Reshaping a nanobody against a bacterial protein

The target is a bacterial regulator of ribonuclease activity B domain-containing protein.

Target sequence: MISLQSLHDLFENMRSAPQVDVSARLLWGYFFFGETSEPLELLAEELERLGYTVVRLELTDDEFSYVLHVELIEHHTPQSLFDRNSELEALAAVHEGISYDGMDVGPVS

Starting nanobody, numbered sequentially rather than by an antibody scheme: DVQLVESGGGLVQPGGSLRLSCAASESRSGFPSKAWYRQGPGEQRELVAVIKSDGSTEYADSVKGRFTISRDNAKNMVYLLMSNLRPEDTAVYYCNRNWNFPWGQGTQVTVSS

Predicted starting complex, target first:
Amino acid sequence: MISLQSLHDLFENMRSAPQVDVSARLLWGYFFFGETSEPLELLAEELERLGYTVVRLELTDDEFSYVLHVELIEHHTPQSLFDRNSELEALAAVHEGISYDGMDVGPVS
Amino acid sequence: DVQLVESGGGLVQPGGSLRLSCAASESRSGFPSKAWYRQGPGEQRELVAVIKSDGSTEYADSVKGRFTISRDNAKNMVYLLMSNLRPEDTAVYYCNRNWNFPWGQGTQVTVSS
């Protein structure tokens, strides 16, 4: 699990960047890996019901696994992101062969 | 699209060391898995090392014990420390998000015999 300190460090790095306003709604991406696509398809449907946008579900370039990439425009603090990561890890754990692989963030385009 | 930019390659003698760097050239930050790949002359691209979001690592058997992948979250950087280099490590090295396309330019590592 990504530590709260790592999330504090992420936010500190973003505060030093002129194009990112950490107090704003930003485009957050969340990533999952799976051995097969079917459990990820079910997870994607559940995430869509929760308001996420599915960006991709496809085989990785090295063909070892499948990746699910979802996005949500929202605001986070280090603590709220830590809590979200815990929720997403738990959601992934319901399905065999799925792991939660963290998140990225950037400005809303 | 996120663009990852590789650097740190060069010419080195067998037994030598190099540190490769991988930086995001776009405004996105975060902790999805990152990986180093390499492609030698006339070869297919192969996975070298992975660092997962929780900081755990995996290595190809051919480099295990000699290469170390690491991450600096405060700088949004990923590194590959290569030690005890051999001629067969000669390749273009690429950094990627394990599924992220397109590939960057890569950085050339040449180990002289």
């Amino acid at each position: 699990m990504i530590s709260l300190q790592s999330l504090h460090d992420l936010f500190e790095n973003m505060r030093s960047a002129p194009q990112v306003d950490v107090s704003a709604r930003l485009l957050w991406g969340y990533f999952f890996f799976g051995e097969t696509s079917e459990p990820l398809e079910l997870l994607a449907e559940e995430l869509e019901r929760l308001g996420y946008t599915v960006v991709r579900l496809e085989l990785t370039d090295d063909e070892f696994s499948y990746v699910l990439h979802v996005e949500l425009i929202e605001h986070h603090t280090p603590q709220s992101l830590f809590d979200r990561n815990s929720e997403l890890e738990a959601l992934a754990a319901v399905h065999e062969g799925i792991s939660y692989d963290g998140m990225d963030v950037g400005p809303v385009s | 699209d996120v663009q990852l930019v590789e650097s740190g390659g060069g010419l080195v003698q067998p037994g030598g060391s190099l540190r490769l760097s991988c930086a995001a050239s776009e405004s996105r930050s975060g902790f999805p898995s990152k990986a180093w790949y390499r492609q030698g002359p006339g070869e297919q691209r192969e996975l070298v090392a992975v660092i997962k979001s929780d900081g755990s690592t995996e290595y190809a058997d051919s480099v295990k014990g000699r290469f170390t992948i690491s991450r600096d979250n405060a700088k949004n950087m990923v590194y590959l420390l290569m030690s005890n280099l051999r001629p067969e490590d000669t390749a273009v090295y690429y950094c990627n998000r394990n599924w992220n396309f397109p590939w960057g330019q890569g950085t050339q590592v040449t180990v002289s015999s």

However plausible, all structures and binding effects here are computed predictions, not measurements.

Q: The binder's Ser29 makes a backbone hydrogen bond with target Val105, Pro32 rests on target Phe31, Met103 and Asp104, and Ser53 on target Ile2 and Asp101. Would tyrosine, phenylalanine and threonine, respectively, be a gain or a loss for binding?

A: A predicted gain, making this the current lead. Tyr29, in CDR1, keeps the backbone bond and adds packing against target Asn13, Met14, Ala17 and Val20. Phe32 only grazes the target, and Thr53 keeps serine's partners. Covering that largely nonpolar patch may explain the gain, though the mutations share the credit.

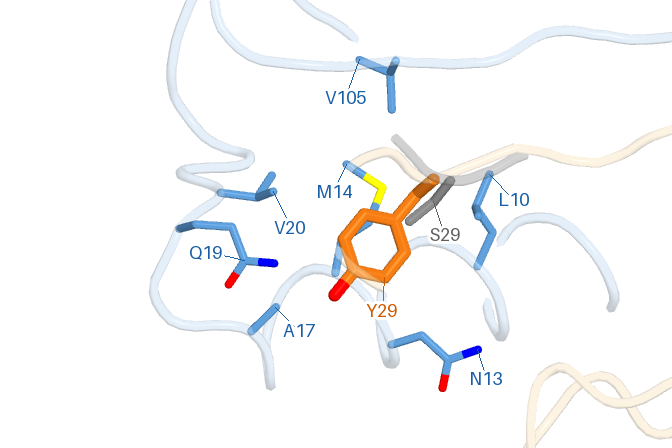
Tyrosine in place of Ser29 near target Met14 and Val20, with the old side chain gray, the new one orange and the target blue. Each close-up shows one of several predicted models, with close polar atoms joined by dashes; only those that persist from model to model count as bonds in the text.

Q: Binder Arg28 forms a salt bridge with target Asp104, Ser33 hydrogen-bonds to target Asp101, and Asp54 grazes target Met1. Are asparagine, lysine and serine, respectively, likely to strengthen binding?

A: No, predicted binding weakens. Asn28 finds no steady partner, Ser54 still grazes Met1, and Lys33 lies against target Phe33 and Asp101 without serine's hydrogen bonds. Those lost polar contacts may be the cost.

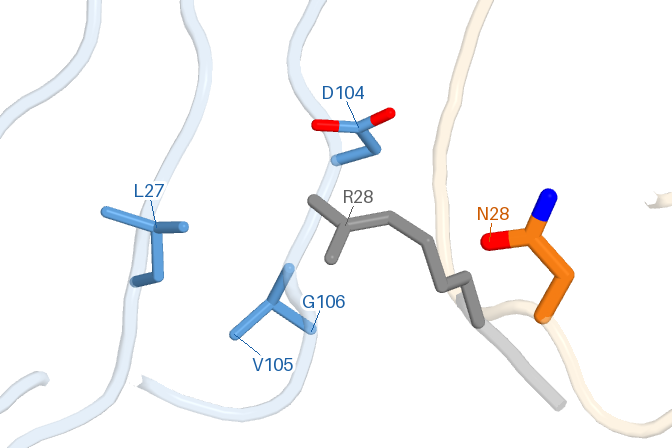
Asparagine in place of Arg28, near target Asp104 and Val105.

Q: In CDR3, Trp99 covers target Phe31, Phe33, Thr60 and Val67, while Phe101 brushes target Asp61. With glycine in place of Trp99 and arginine in place of Phe101, does the variant or the current lead bind more strongly?

A: The variant is predicted to, and takes over. Gly99 forms backbone hydrogen bonds with target Asp61 and Asp62. Arg101 pairs with target Glu58, despite the like charge of target Arg56 nearby. Glycine may let the loop settle against this acidic stretch.

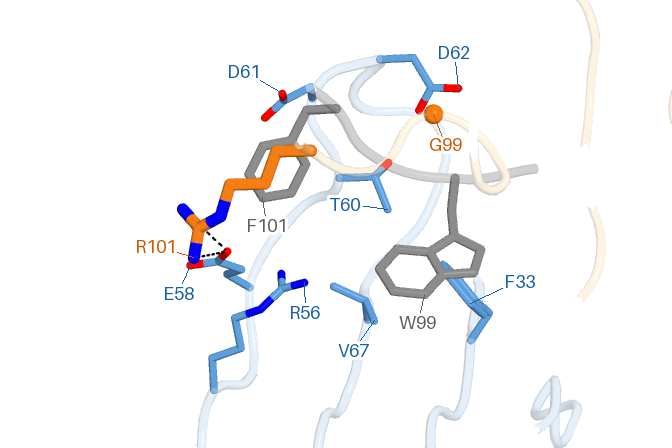
Glycine in place of Trp99 and arginine in place of Phe101, near target Glu58, Asp61 and Asp62.

Q: Binder Gly30 skims target Leu10, Met103 and Asp104. Binder Phe31 packs against target Ile2 and Ser6, its backbone bonded to Met103. True or false: serine in place of Gly30 with leucine in place of Phe31 weakens binding.

A: True, in the prediction. Ser30 meets Asp104 and Leu31 also reaches target Leu7 and Leu10, but binder Arg97 loses its salt bridge to Asp104. A side chain at 30 may crowd the loop.

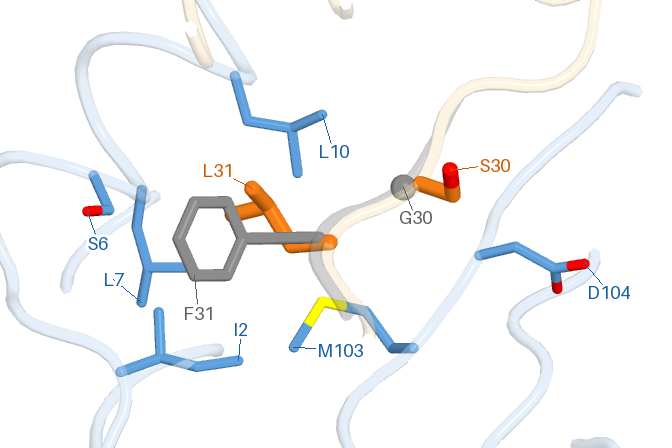
Serine in place of Gly30 and leucine in place of Phe31, near target Leu10 and Asp104.

Q: Binder Asn100 hydrogen-bonds to target Arg56. Would leucine in its place be a gain or a loss?

A: A predicted gain, and the new current lead. Leu100 covers target Phe31, Phe33, Thr60 and Val67, the patch Trp99 once occupied, and binder Arg101 now pairs with target Asp61. This mutation comes alone, and burying that hydrophobic surface probably outweighs the hydrogen bonds given up.

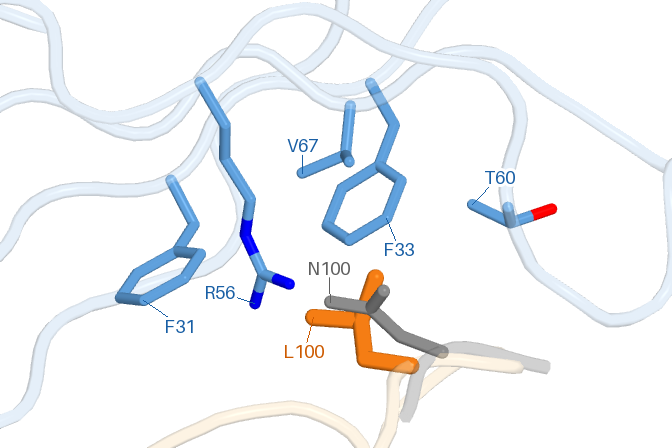
Leucine in place of Asn100, near target Phe31, Phe33 and Val67.

Q: Binder Gly30 and Phe32 lightly touch target Met103 and Asp104, and binder Phe31 sits on target Ile2 and Ser6. Are alanine at 30, leucine at 31 and tyrosine at 32 likely to strengthen binding?

A: No, predicted binding falls sharply. Ala30 meets Asp104, Leu31 again reaches target Leu7 and Leu10, and Tyr32 lies on target Phe31, Asp101 and Asp104. Binder Leu100 loses target Phe31, suggesting that extra bulk in CDR1 disturbs CDR3.

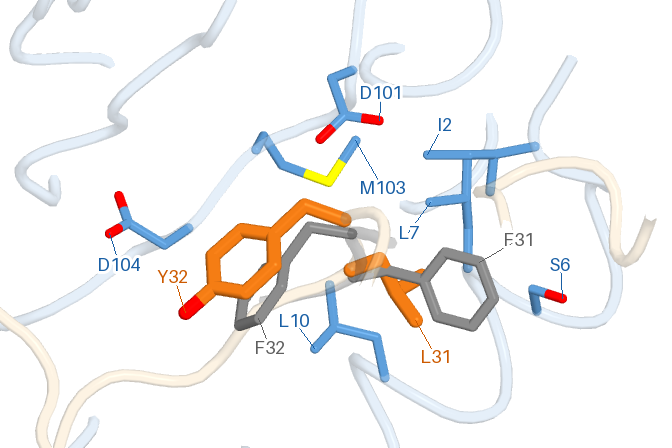
Leucine in place of Phe31 and tyrosine in place of Phe32, near target Leu10 and Asp101.

Q: Binder Ser27 grazes target Pro107, Gly99 bonds to the backbone of target Asp61, and Leu100 fills the hydrophobic patch. With leucine, tyrosine and glycine, respectively, which ranks higher, variant or current lead?

A: The current lead, by a wide predicted margin. Leu27 and Gly100 make only glancing contacts. Tyr99 covers part of the patch but misses target Val67, the backbone bond goes, and binder Tyr37 loses target Asp62. The order of small and bulky residues seems to matter.

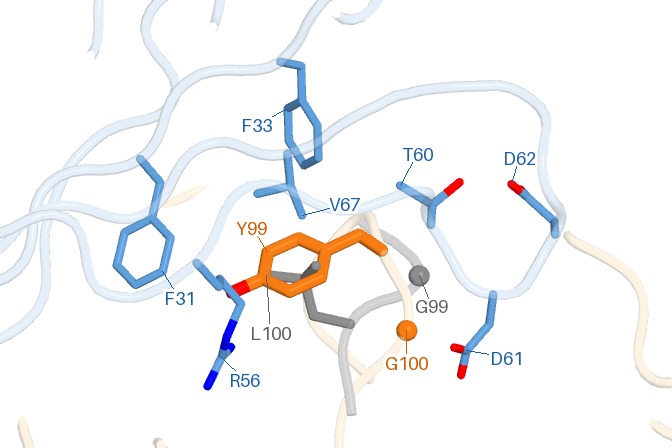
Tyrosine in place of Gly99 and glycine in place of Leu100, near target Phe33 and Asp61.

Q: Binder Tyr29 covers the patch around target Met14, while Gly30 and Phe32 skim target Met103 and Asp104. True or false: arginine at 29, phenylalanine at 30 and lysine at 32 weaken binding.

A: True, and the computed loss is large. Arg29 hydrogen-bonds to target Asn13 but leaves target Ala17 and Val20. Phe30 presses on Asp104, and Lys32 pairs with target Asp101. The new polar contacts apparently cannot offset lost packing and possible crowding.

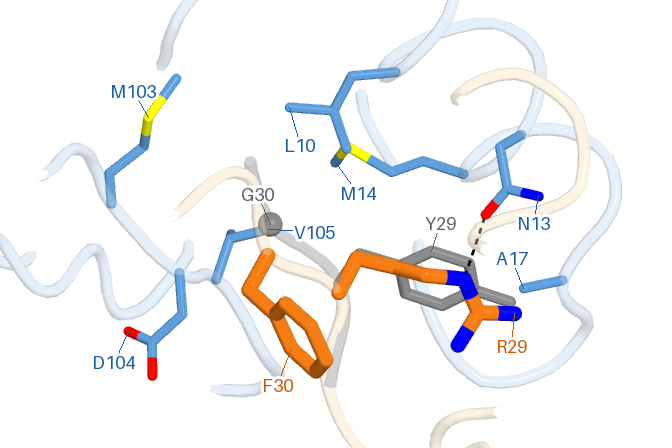
Arginine in place of Tyr29 and phenylalanine in place of Gly30, near target Met14 and Asp104.

Q: Binder Arg28 pairs with target Asp104, Phe31 rests on target Ile2 and Ser6, and Ser33 bonds twice to target Asp101. Would lysine, glutamine and asparagine, respectively, be a gain or a loss?

A: A large predicted loss. Lys28 forms no salt bridge, and Asn33 keeps only the side-chain bond. Gln31 bonds to Ser6's backbone but puts a polar group among target Ile2, Leu10 and Met103, probably a poor match.

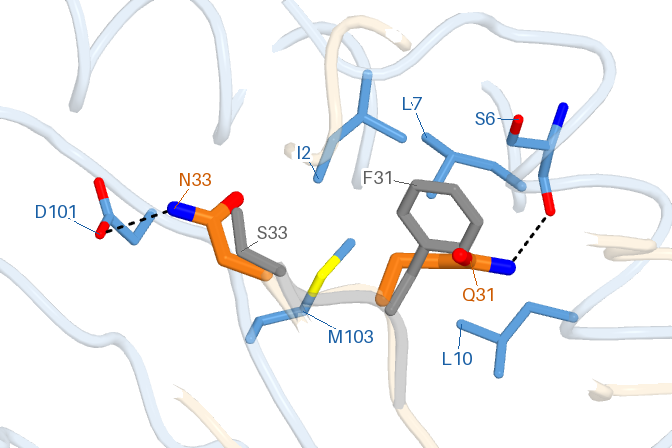
Glutamine in place of Phe31 and asparagine in place of Ser33, near target Leu10 and Asp101.

Q: Besides its salt bridge, binder Arg28 lies along target Val105 and Gly106. Is methionine in its place likely to strengthen binding?

A: No, it is predicted to be neutral, and the current lead stays. Met28 has no steady contact, so Arg28 appears dispensable, perhaps because water competes for its salt bridge. The earlier losses more likely come from the accompanying mutations.

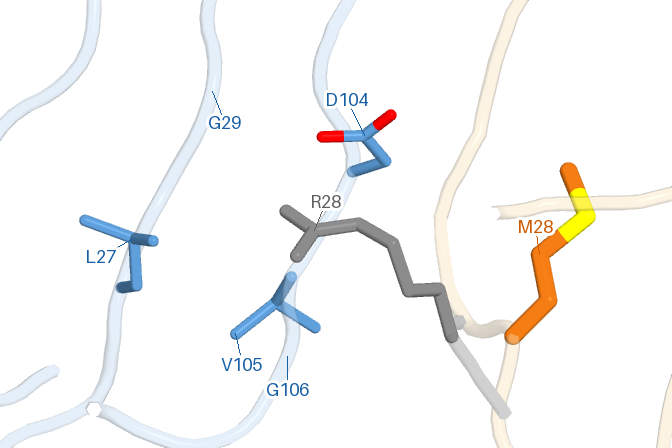
Methionine in place of Arg28, near target Asp104 and Val105.

Q: Binder Phe31 touches target Ile2 and Ser6, and Asp54 grazes target Met1. With methionine at 31 and asparagine at 54, does the variant or the current lead bind more strongly?

A: The current lead is predicted to. Met31 keeps the backbone bond and touches Ile2 and target Met103, but leaves Ser6. Asn54 still only grazes Met1. A flexible chain may fit this site less well than a ring.

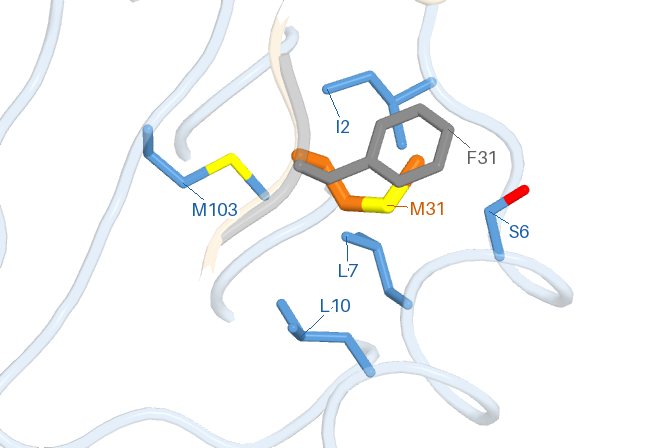
Methionine in place of Phe31, near target Ile2, Ser6 and Met103.

Q: Binder Arg28 pairs with target Asp104, Tyr29 covers the Met14 patch, and Asn98 hydrogen-bonds to target Asp101. True or false: phenylalanines in place of Arg28 and Tyr29, with arginine in place of Asn98, weaken binding.

A: False; predicted binding barely shifts, so nothing is carried forward. Phe28 rests on Asp104, Arg98 forms a salt bridge with Asp101, and Phe29 keeps all of tyrosine's contacts, suggesting that the ring matters more than the hydroxyl.

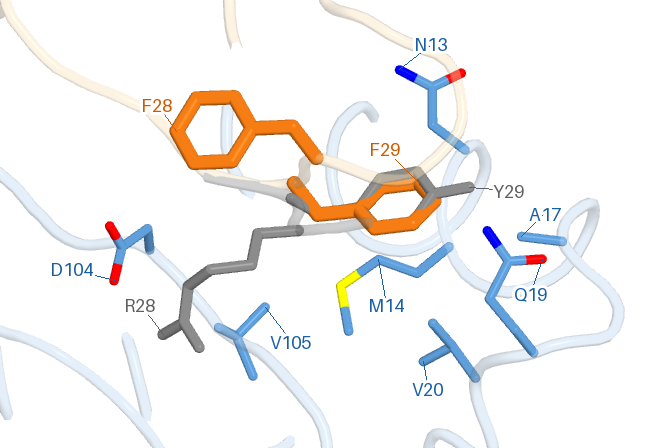
Phenylalanines in place of Arg28 and Tyr29, near target Met14, Val20 and Asp104.

Q: Binder Phe32 skims target Asp101, Met103 and Asp104, and Ser33 bonds to Asp101. Would leucine in place of Phe32 with aspartate in place of Ser33 be a gain or a loss?

A: A large predicted loss. Leu32 packs against target Phe31, Gly102 and Met103, but Asp33 loses both hydrogen bonds and sets a negative charge beside Asp101. Repulsion is the likeliest reason.

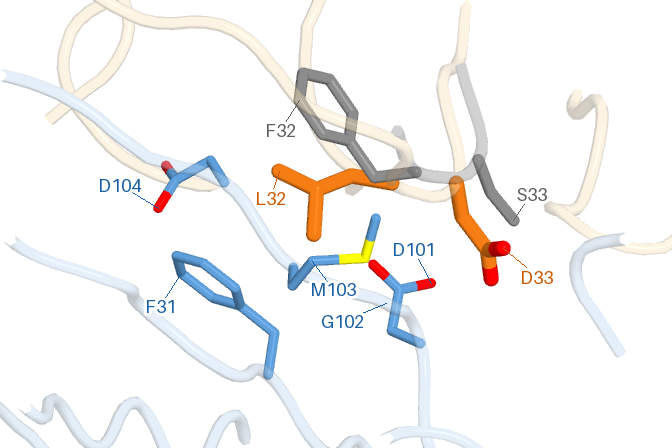
Leucine in place of Phe32 and aspartate in place of Ser33, near target Asp101 and Met103.

Q: Binder Arg28 and Arg101 pair with target Asp104 and Asp61, respectively, and Asp54 grazes target Met1. Is isoleucine at 28, with leucines at 54 and 101, likely to strengthen binding?

A: No, predicted binding drops. Ile28 makes slight contact, Leu54 packs on target Met1 and Ile2, and Leu101 touches Asp61 without a salt bridge. Since position 28 tolerates change, suspicion falls on the other two.

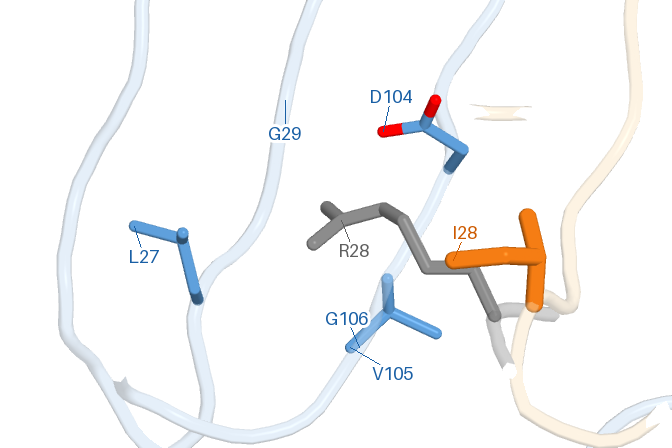
Isoleucine in place of Arg28, near target Asp104 and Val105.

Q: Binder Arg28 pairs with target Asp104, while Lys34 has no steady partner. With phenylalanine at 28 and methionine at 34, which ranks higher, variant or current lead?

A: Neither; they look equivalent in the prediction, and the current lead stays. Phe28 rests on Asp104 and Met34 makes no lasting contact, again suggesting that this salt bridge is optional.

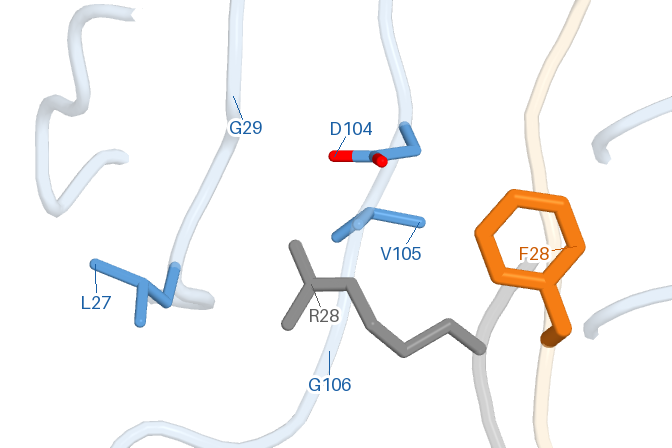
Phenylalanine in place of Arg28, near target Asp104.

Q: Binder Arg28 and Arg101 hold their salt bridges, and Asp54 brushes target Met1. True or false: tyrosine at 28, phenylalanine at 54 and lysine at 101 weaken binding.

A: True, as modelled. Tyr28 lies on target Gly106 and Pro107, and Phe54 on Met1. Lys101 touches target Asp61 but, despite its charge, forms no salt bridge. That loss, or bulk at 54, may be responsible.

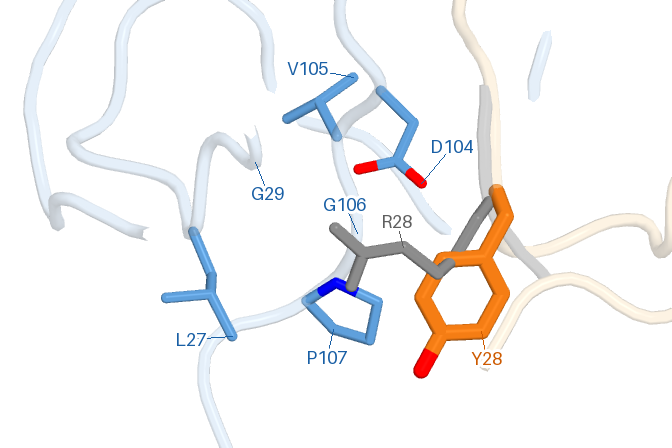
Tyrosine in place of Arg28, near target Gly106 and Pro107.

The best design comes from step five and carries Tyr29, Phe32, Thr53, Gly99, Leu100 and Arg101. It is predicted to bind far better than the start, with a confidently modelled interface.

Final sequence: DVQLVESGGGLVQPGGSLRLSCAASESRYGFFSKAWYRQGPGEQRELVAVIKTDGSTEYADSVKGRFTISRDNAKNMVYLLMSNLRPEDTAVYYCNRNGLRPWGQGTQVTVSS

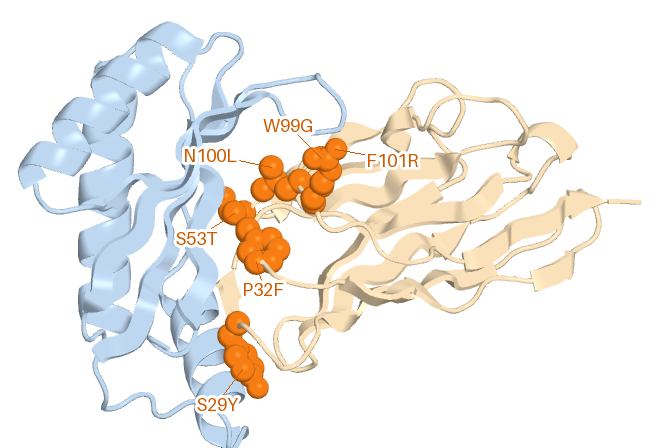
The final complex, target pale blue and binder pale orange, with changed side chains as orange spheres.

Against this target, the predictions favor covering two hydrophobic patches: leucine at binder position 100 over target Phe31, Phe33, Thr60 and Val67, and an aromatic ring at 29 over target Met14, Ala17 and Val20. They also favor phenylalanine at 31 by target Ile2 and Ser6, serine at 33 bonding to target Asp101, glycines at 30 and 99, and arginine at 101 beside target Asp61. Position 28 is forgiving.

The predictions disfavor side chains at 30, a polar residue at 31 and negative charge at 33. Every variant replacing binder Asp54 also fares worse, though its slight contact does not explain why. Apart from Leu100 and the tolerance at 28, these preferences are inferred from mutations made in combination.